# A nanobody against a bacterial protein adenylyltransferase

The target is a protein adenylyltransferase from Pseudomonadota, or possibly one domain of it. The site is a largely helical surface bordered by short strands and loops.

Target sequence: MGREIRSVDIAKGGTRFCTCGRIDAEAQKIFDALQKDHWLSGLNKERFCEKLAEYYCELNMIHPFREGNGRVQRIFFEHLALSAGYELDWENVSRDEWIQANIDGVNVNYGPMEKIFKRIVRPL

Starting nanobody (VHH) sequence: EVQLVESGGRLVRTGGSLRLSCAASGFTSSIGYFGWFRQAPGKEREVVAAIVLLLGRTWHADFVKGRFTISRDNAKNTVYLQMNSLKPEDTAVYYCAAVRDASRLRSADYWGQGTQVTVSS

Here is the predicted structure of the unmutated complex.
Amino acid sequence: MGREIRSVDIAKGGTRFCTCGRIDAEAQKIFDALQKDHWLSGLNKERFCEKLAEYYCELNMIHPFREGNGRVQRIFFEHLALSAGYELDWENVSRDEWIQANIDGVNVNYGPMEKIFKRIVRPL
Amino acid sequence: EVQLVESGGRLVRTGGSLRLSCAASGFTSSIGYFGWFRQAPGKEREVVAAIVLLLGRTWHADFVKGRFTISRDNAKNTVYLQMNSLKPEDTAVYYCAAVRDASRLRSADYWGQGTQVTVSS
């Protein structure tokens, strides 16, 4: 079952941040960077979307979650956004656009992903 | 299948304090976060605070920062909103909402019936 049980355990007891499945040293560097960036709190929408796209694509390139289907990663970033004062509205994102943005992100071109997030990120 | 019951709303004077409670019952294991909303007469419902269980983080709207604090007692399955330095502008019906992991806060899966907070001069 590809649940987020171990990630939820981080929230339950004030315990240290845990991973779902295996996360290698590269993924840990990204999570450490997010913490240093204050989990993207305090940013206006433009800057938040810029940073969100960078972190999303960087983490996606490593594939740190066992599922490989992206659902767990989406939930993680939805919760991160909420804690920073934003929601993500995926309703108007086509499959083709999403796939292409992820491909471009693997090539370190975050522009297409940033464009998607600027369209779907909403202040709370 | 999940029920939310708010309590604690009452009349208080400006500058006073109040704690709202939201008791959750039923099958709560799929809940990813809770939120407090408020709605004043003639105004749209607005998000006051949220607590995100996965990250153990909270968020508070700017208009309540420093005055209101959301918290949770996991053992009692209860979410709180501690409200300090209350102002007449805080007068509203306050709602608790619960959201499954994949759902949006504004379209929350479960809502309480609300509790009235009235702040007098």

All structures and outcomes here are computed predictions, and none comes from an experiment. Residues are numbered sequentially along each chain, without an antibody numbering scheme. Each variant is compared with the parent sequence, meaning the best design so far.

## CDR1 and CDR3 at the helical face

What does Tyr33→Ser do in the binder's CDR1, where tyrosine rests against the target's His79 and Leu82?

Result: The modelled interface improves, and Ser33 joins the parent sequence. Serine hydrogen-bonds to His79, the pose shifts, and the binder's Leu55 loses contact with that histidine. The smaller side chain may let the nanobody settle differently.

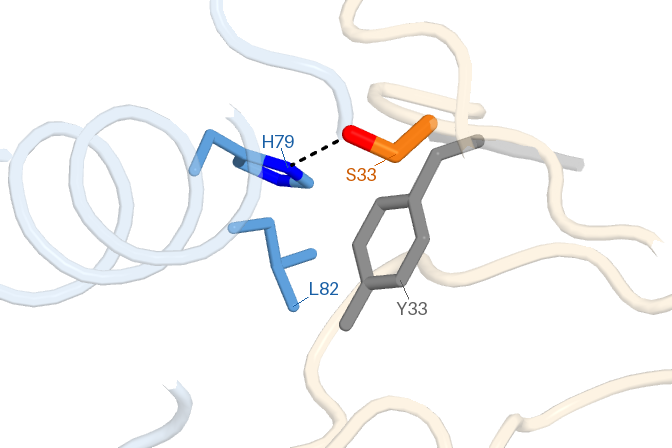
Tyr33→Ser, with the old side chain gray, the new one orange, and target residues His79 and Leu82 blue. These views use one predicted model apiece and draw its polar contacts as dashes; the text follows the consensus of the predictions, so the two can differ.

How does Ser103→Trp fare in CDR3, where serine only grazes the target's Glu78 and Leu88?

Result: By the model, this variant is less likely to bind, so Ser103 stays. Tryptophan lies against the target's Glu78, Asp89 and Trp90. Covering acidic groups with a bulky ring may cost more than the added contact provides.

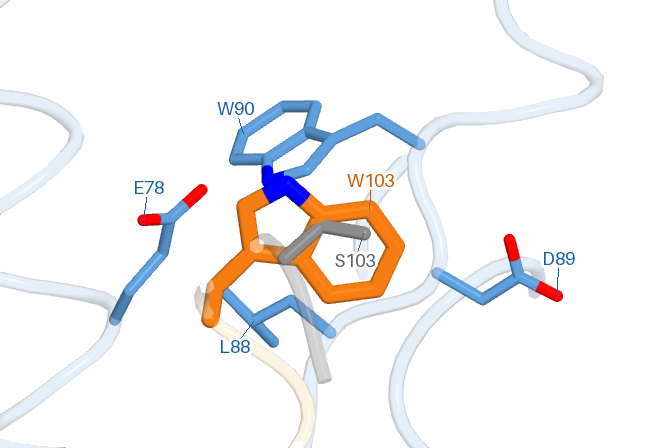
Ser103→Trp beside target residues Glu78, Leu88, Asp89 and Trp90.

## CDR2 beside the target's Trp39

In CDR2, Arg57 leans on the target's Trp39 and Ser83. What follows from Arg57→Met?

Result: The modelled interface deteriorates, and the substitution is dropped. Methionine touches the same residues, so the contacts alone do not explain the difference.

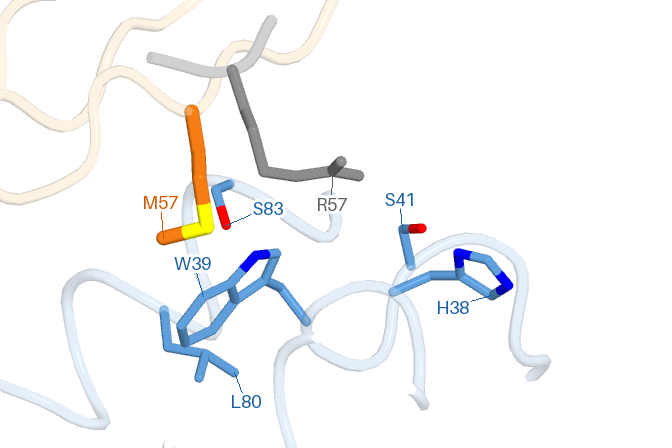
Arg57→Met near target residues Trp39, Leu80 and Ser83.

What about Arg57→Trp, replacing the same arginine against Trp39 and Ser83?

Result: Binding becomes far less likely by the model, and the parent sequence stands. No reliable pose emerges. A rigid double ring may not fit where a flexible chain can bend aside.

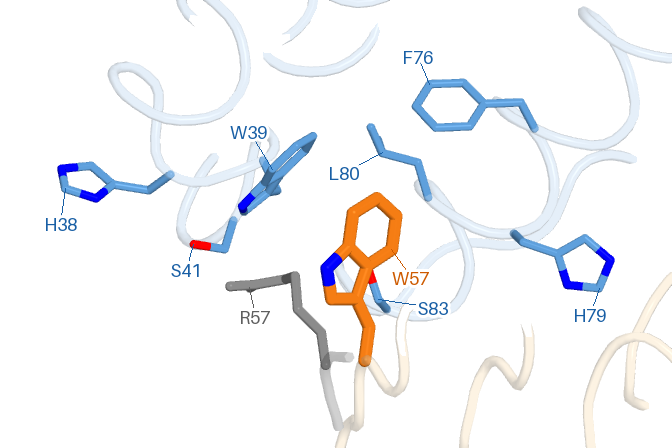
Arg57→Trp with target residues including Trp39, His79 and Ser83.

## CDR3 along the target's strands

The binder's Arg106 forms a salt bridge with the target's Glu87 and touches Leu124. What does Arg106→Leu change?

Result: The modelled interface deteriorates, so arginine remains. Leucine touches both residues and makes a backbone hydrogen bond to Glu87, which probably cannot make up for the lost charge pairing.

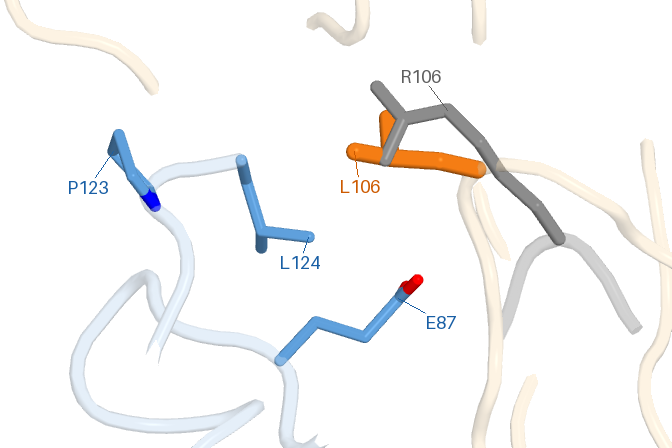
Arg106→Leu beside target residues Glu87, Pro123 and Leu124.

What happens with Leu105→Gly, where the binder's leucine meets the target's Leu82 and makes a backbone hydrogen bond to Glu87?

Result: This variant is far less likely to bind, by the model, and is set aside. It cannot be placed with confidence. Glycine removes a hydrophobic side chain and may also loosen the loop.

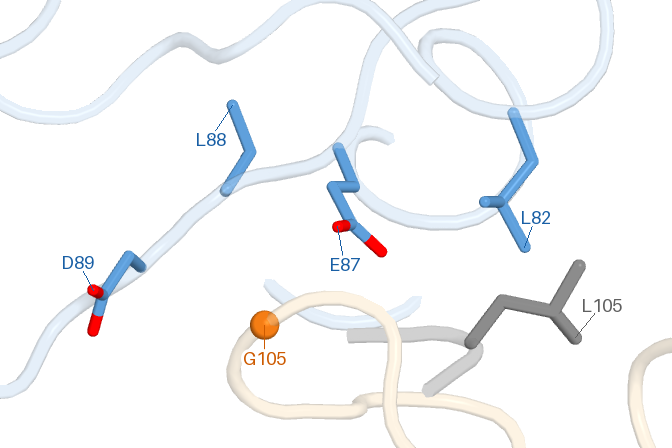
Leu105→Gly laid onto the parent's pose, near target residues Leu82 and Glu87.

## CDR2 beside the target's Ser83

How does Arg57→Thr fare, given the arginine's contacts with the target's Trp39 and Ser83?

Result: The modelled interface improves, and Thr57 is carried forward. Threonine keeps the Trp39 contact and hydrogen-bonds to Ser83. Its compact pairing of methyl and hydroxyl groups seems suited to a spot between an aromatic ring and a polar residue.

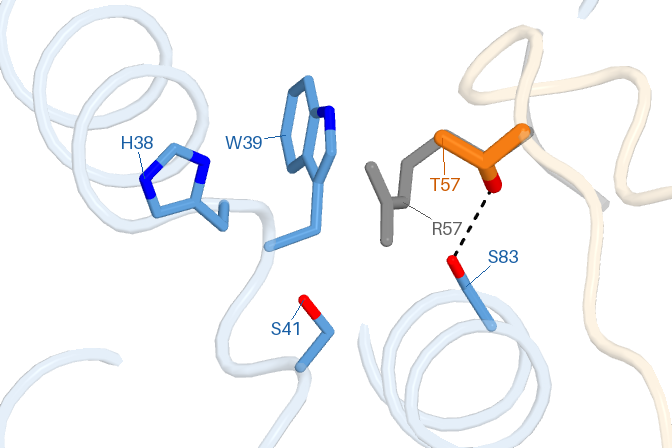
Arg57→Thr with target residues His38, Trp39, Ser41 and Ser83.

## CDR3 at the target's C-terminus

The binder's Arg106 now pairs with the target's Glu87 and hydrogen-bonds to the backbone of Leu124. What does Arg106→Gly do?

Result: The modelled interface deteriorates sharply, and Arg106 is retained. No dependable pose is found, plausibly because glycine has no side chain to reach either partner.

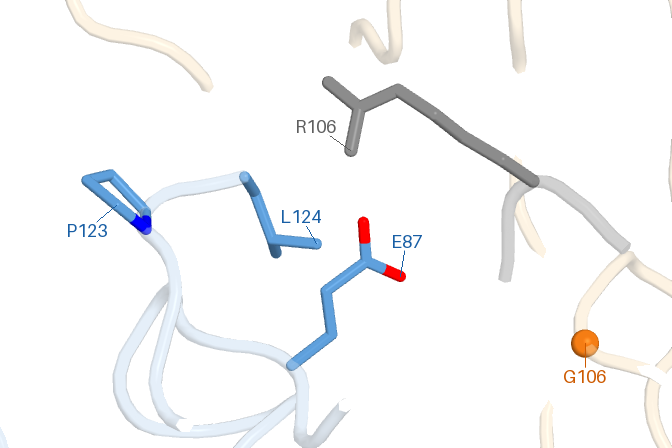
Arg106→Gly laid onto the parent's pose, beside target residues Glu87, Pro123 and Leu124.

## CDR1 and CDR3 around the target's His79

What comes of Gly32→His in CDR1, where glycine just brushes the target's His79?

Result: The model makes binding much less likely, so Gly32 stays. The variant's placement is uncertain. Histidine may lack room, or the loop may need a backbone shape that glycine adopts more easily.

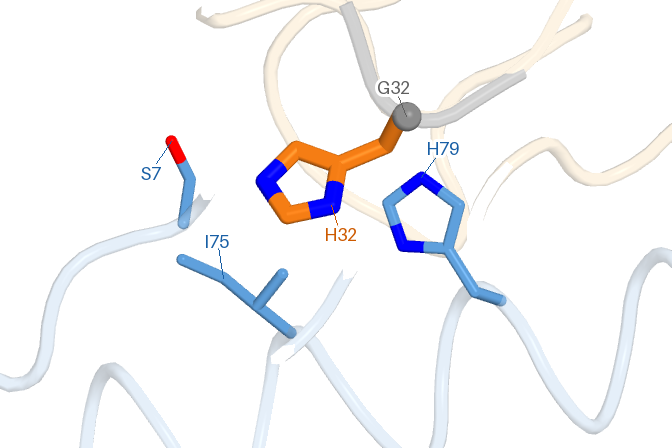
Gly32→His laid onto the parent's pose, near target residues Ser7, Ile75 and His79.

In CDR3, Asp101 forms a salt bridge with the target's Arg71 and touches Ile75. What follows from Asp101→Leu?

Result: This variant is more likely to bind, by the model, and becomes the parent sequence. Leucine rests on the target's His79 and makes a backbone hydrogen bond to it. The binder's Arg106 gains close contact with Glu87, while its Arg104 loses contact with the target's Asp89 and its Leu105 loses the backbone bond to Glu87. The rearranged contacts apparently outweigh the lost salt bridge.

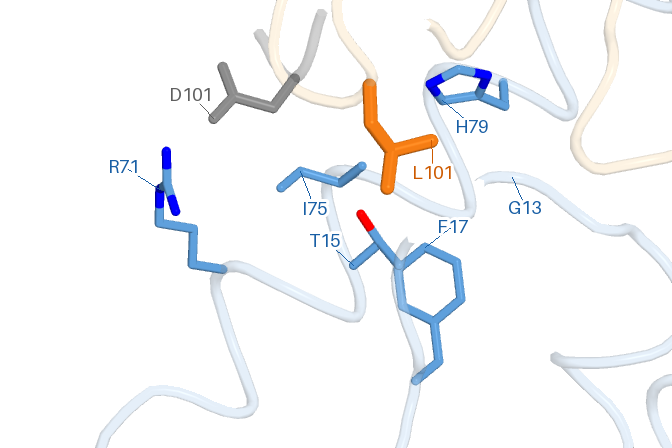
Asp101→Leu with target residues including Arg71, Ile75 and His79.

And Leu101→Tyr, replacing the leucine that touches and backbone-bonds to His79?

Result: The modelled interface deteriorates, leaving Leu101 in place. Tyrosine keeps both interactions, so the contacts offer no explanation, though its larger ring may fit less comfortably.

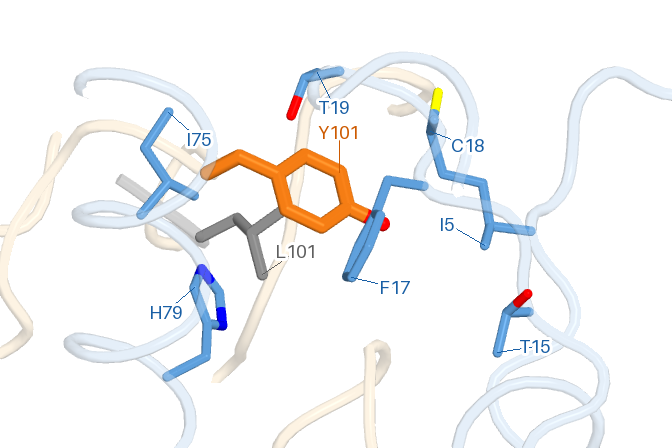
Leu101→Tyr near target residues Thr15, Phe17, Ile75 and His79.

## CDR3 and the target's glutamates

The binder's Arg104 makes a salt bridge with the target's Glu78 and a hydrogen bond to the backbone of Leu88. How does Arg104→Ile fare?

Result: By the model, binding is far less likely, and the substitution is discarded. The prediction settles on no trustworthy pose, probably because isoleucine's side chain can supply neither interaction.

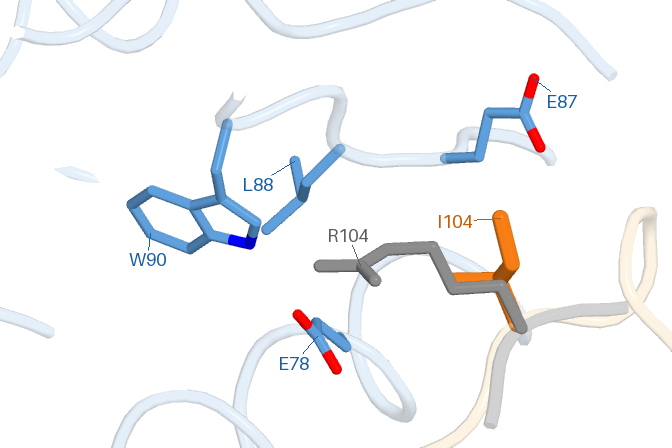
Arg104→Ile laid onto the parent's pose, near target residues Glu78 and Leu88.

What does Arg106→Ser do, when the arginine lies against the target's Glu87 and Leu124, with a salt bridge to the first and a hydrogen bond to the second's backbone?

Result: The modelled interface deteriorates greatly, and the parent sequence is unchanged. The pose shifts, and serine makes only a hydrogen bond to Glu87. Together with the milder loss for leucine, this suggests that both reach and charge matter.

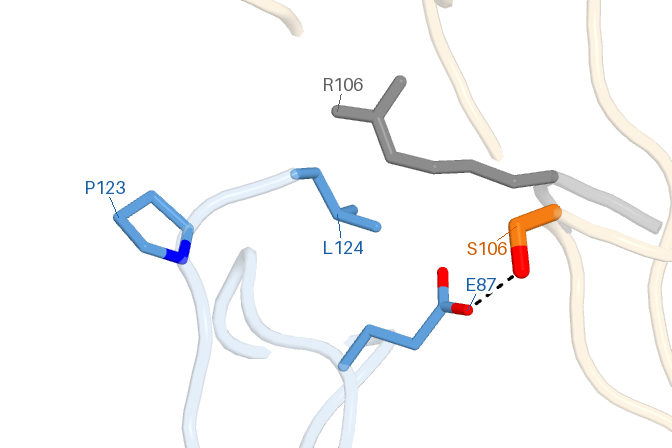
Arg106→Ser beside target residues Glu87, Pro123 and Leu124.

## CDR3 and CDR2 along the helix

What happens with Leu101→Pro, where leucine has side-chain contact and a backbone hydrogen bond with the target's His79?

Result: The variant is much less likely to bind, by the model, so leucine is kept. Proline only skims the target's Ile75, Glu78 and His79, and the hydrogen bond disappears. Its ring removes the backbone NH and restricts loop shape, either of which could be responsible.

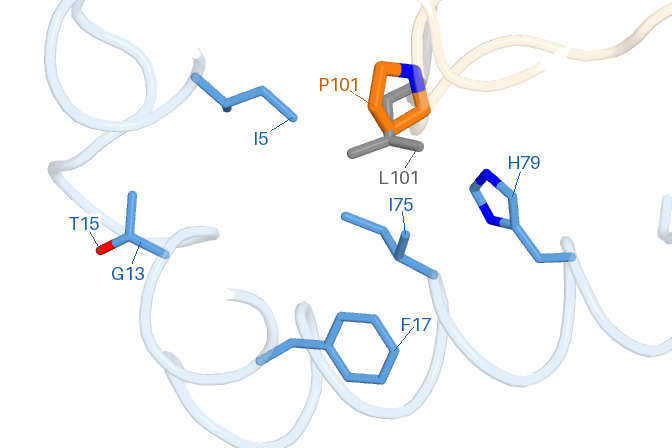
Leu101→Pro near target residues Thr15, Phe17, Ile75 and His79.

In CDR2, Thr57 touches the target's Trp39 and hydrogen-bonds to Ser83. What does Thr57→His change?

Result: The modelled interface deteriorates markedly, and Thr57 remains. Histidine touches both residues but loses the hydrogen bond, although the binder's Leu105 regains its backbone bond to the target's Glu87. As with tryptophan, a ring seems poorly suited here.

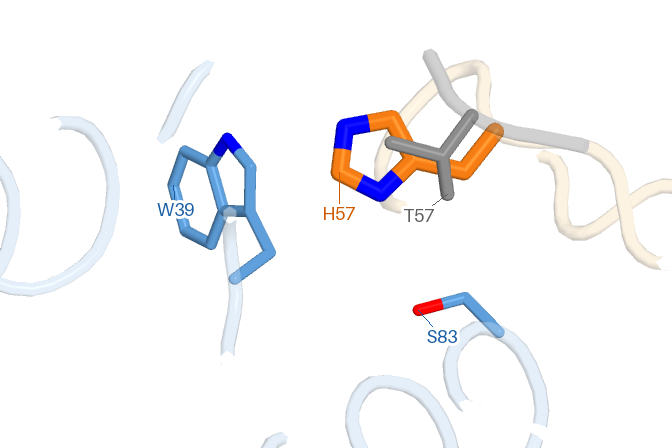
Thr57→His beside target residues Trp39 and Ser83.

## The whole interface

The best design carries Tyr33→Ser, Arg57→Thr and Asp101→Leu. Its interface is predicted with confidence, and by the model it is far more likely to bind than the start.

Final sequence: EVQLVESGGRLVRTGGSLRLSCAASGFTSSIGSFGWFRQAPGKEREVVAAIVLLLGTTWHADFVKGRFTISRDNAKNTVYLQMNSLKPEDTAVYYCAAVRLASRLRSADYWGQGTQVTVSS

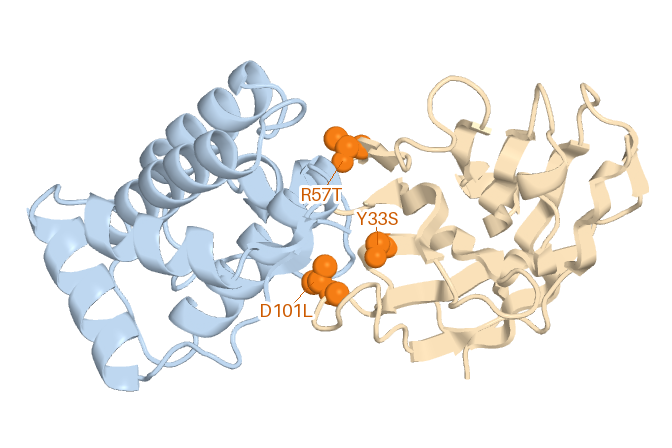
The final complex, with the target pale blue, the binder pale orange, and side chains that differ from the start as orange spheres.

The predictions favor a hydrophobic patch flanked by polar anchors. The binder's Val52, Leu54 and Leu55 cover the target's helix around Phe76, His79, Leu80 and Leu82. Its Leu105 bridges Leu82 and the target's Leu124, which the binder's Val47 and Trp59 also touch. Arginines at binder positions 104 and 106 pair with the target's Glu78 and Glu87 and reach its backbone.

Elsewhere on the binder, they favor compact, hydrogen-bonding threonine at 57, leucine with its backbone free to bond at 101, and small residues at 32, 33 and 103, although those three are not among the final design's main contacts. They disfavor rings at 32, 33, 57 and 103, methionine at 57, proline or tyrosine at 101, glycine at 105, and the loss of either anchoring arginine.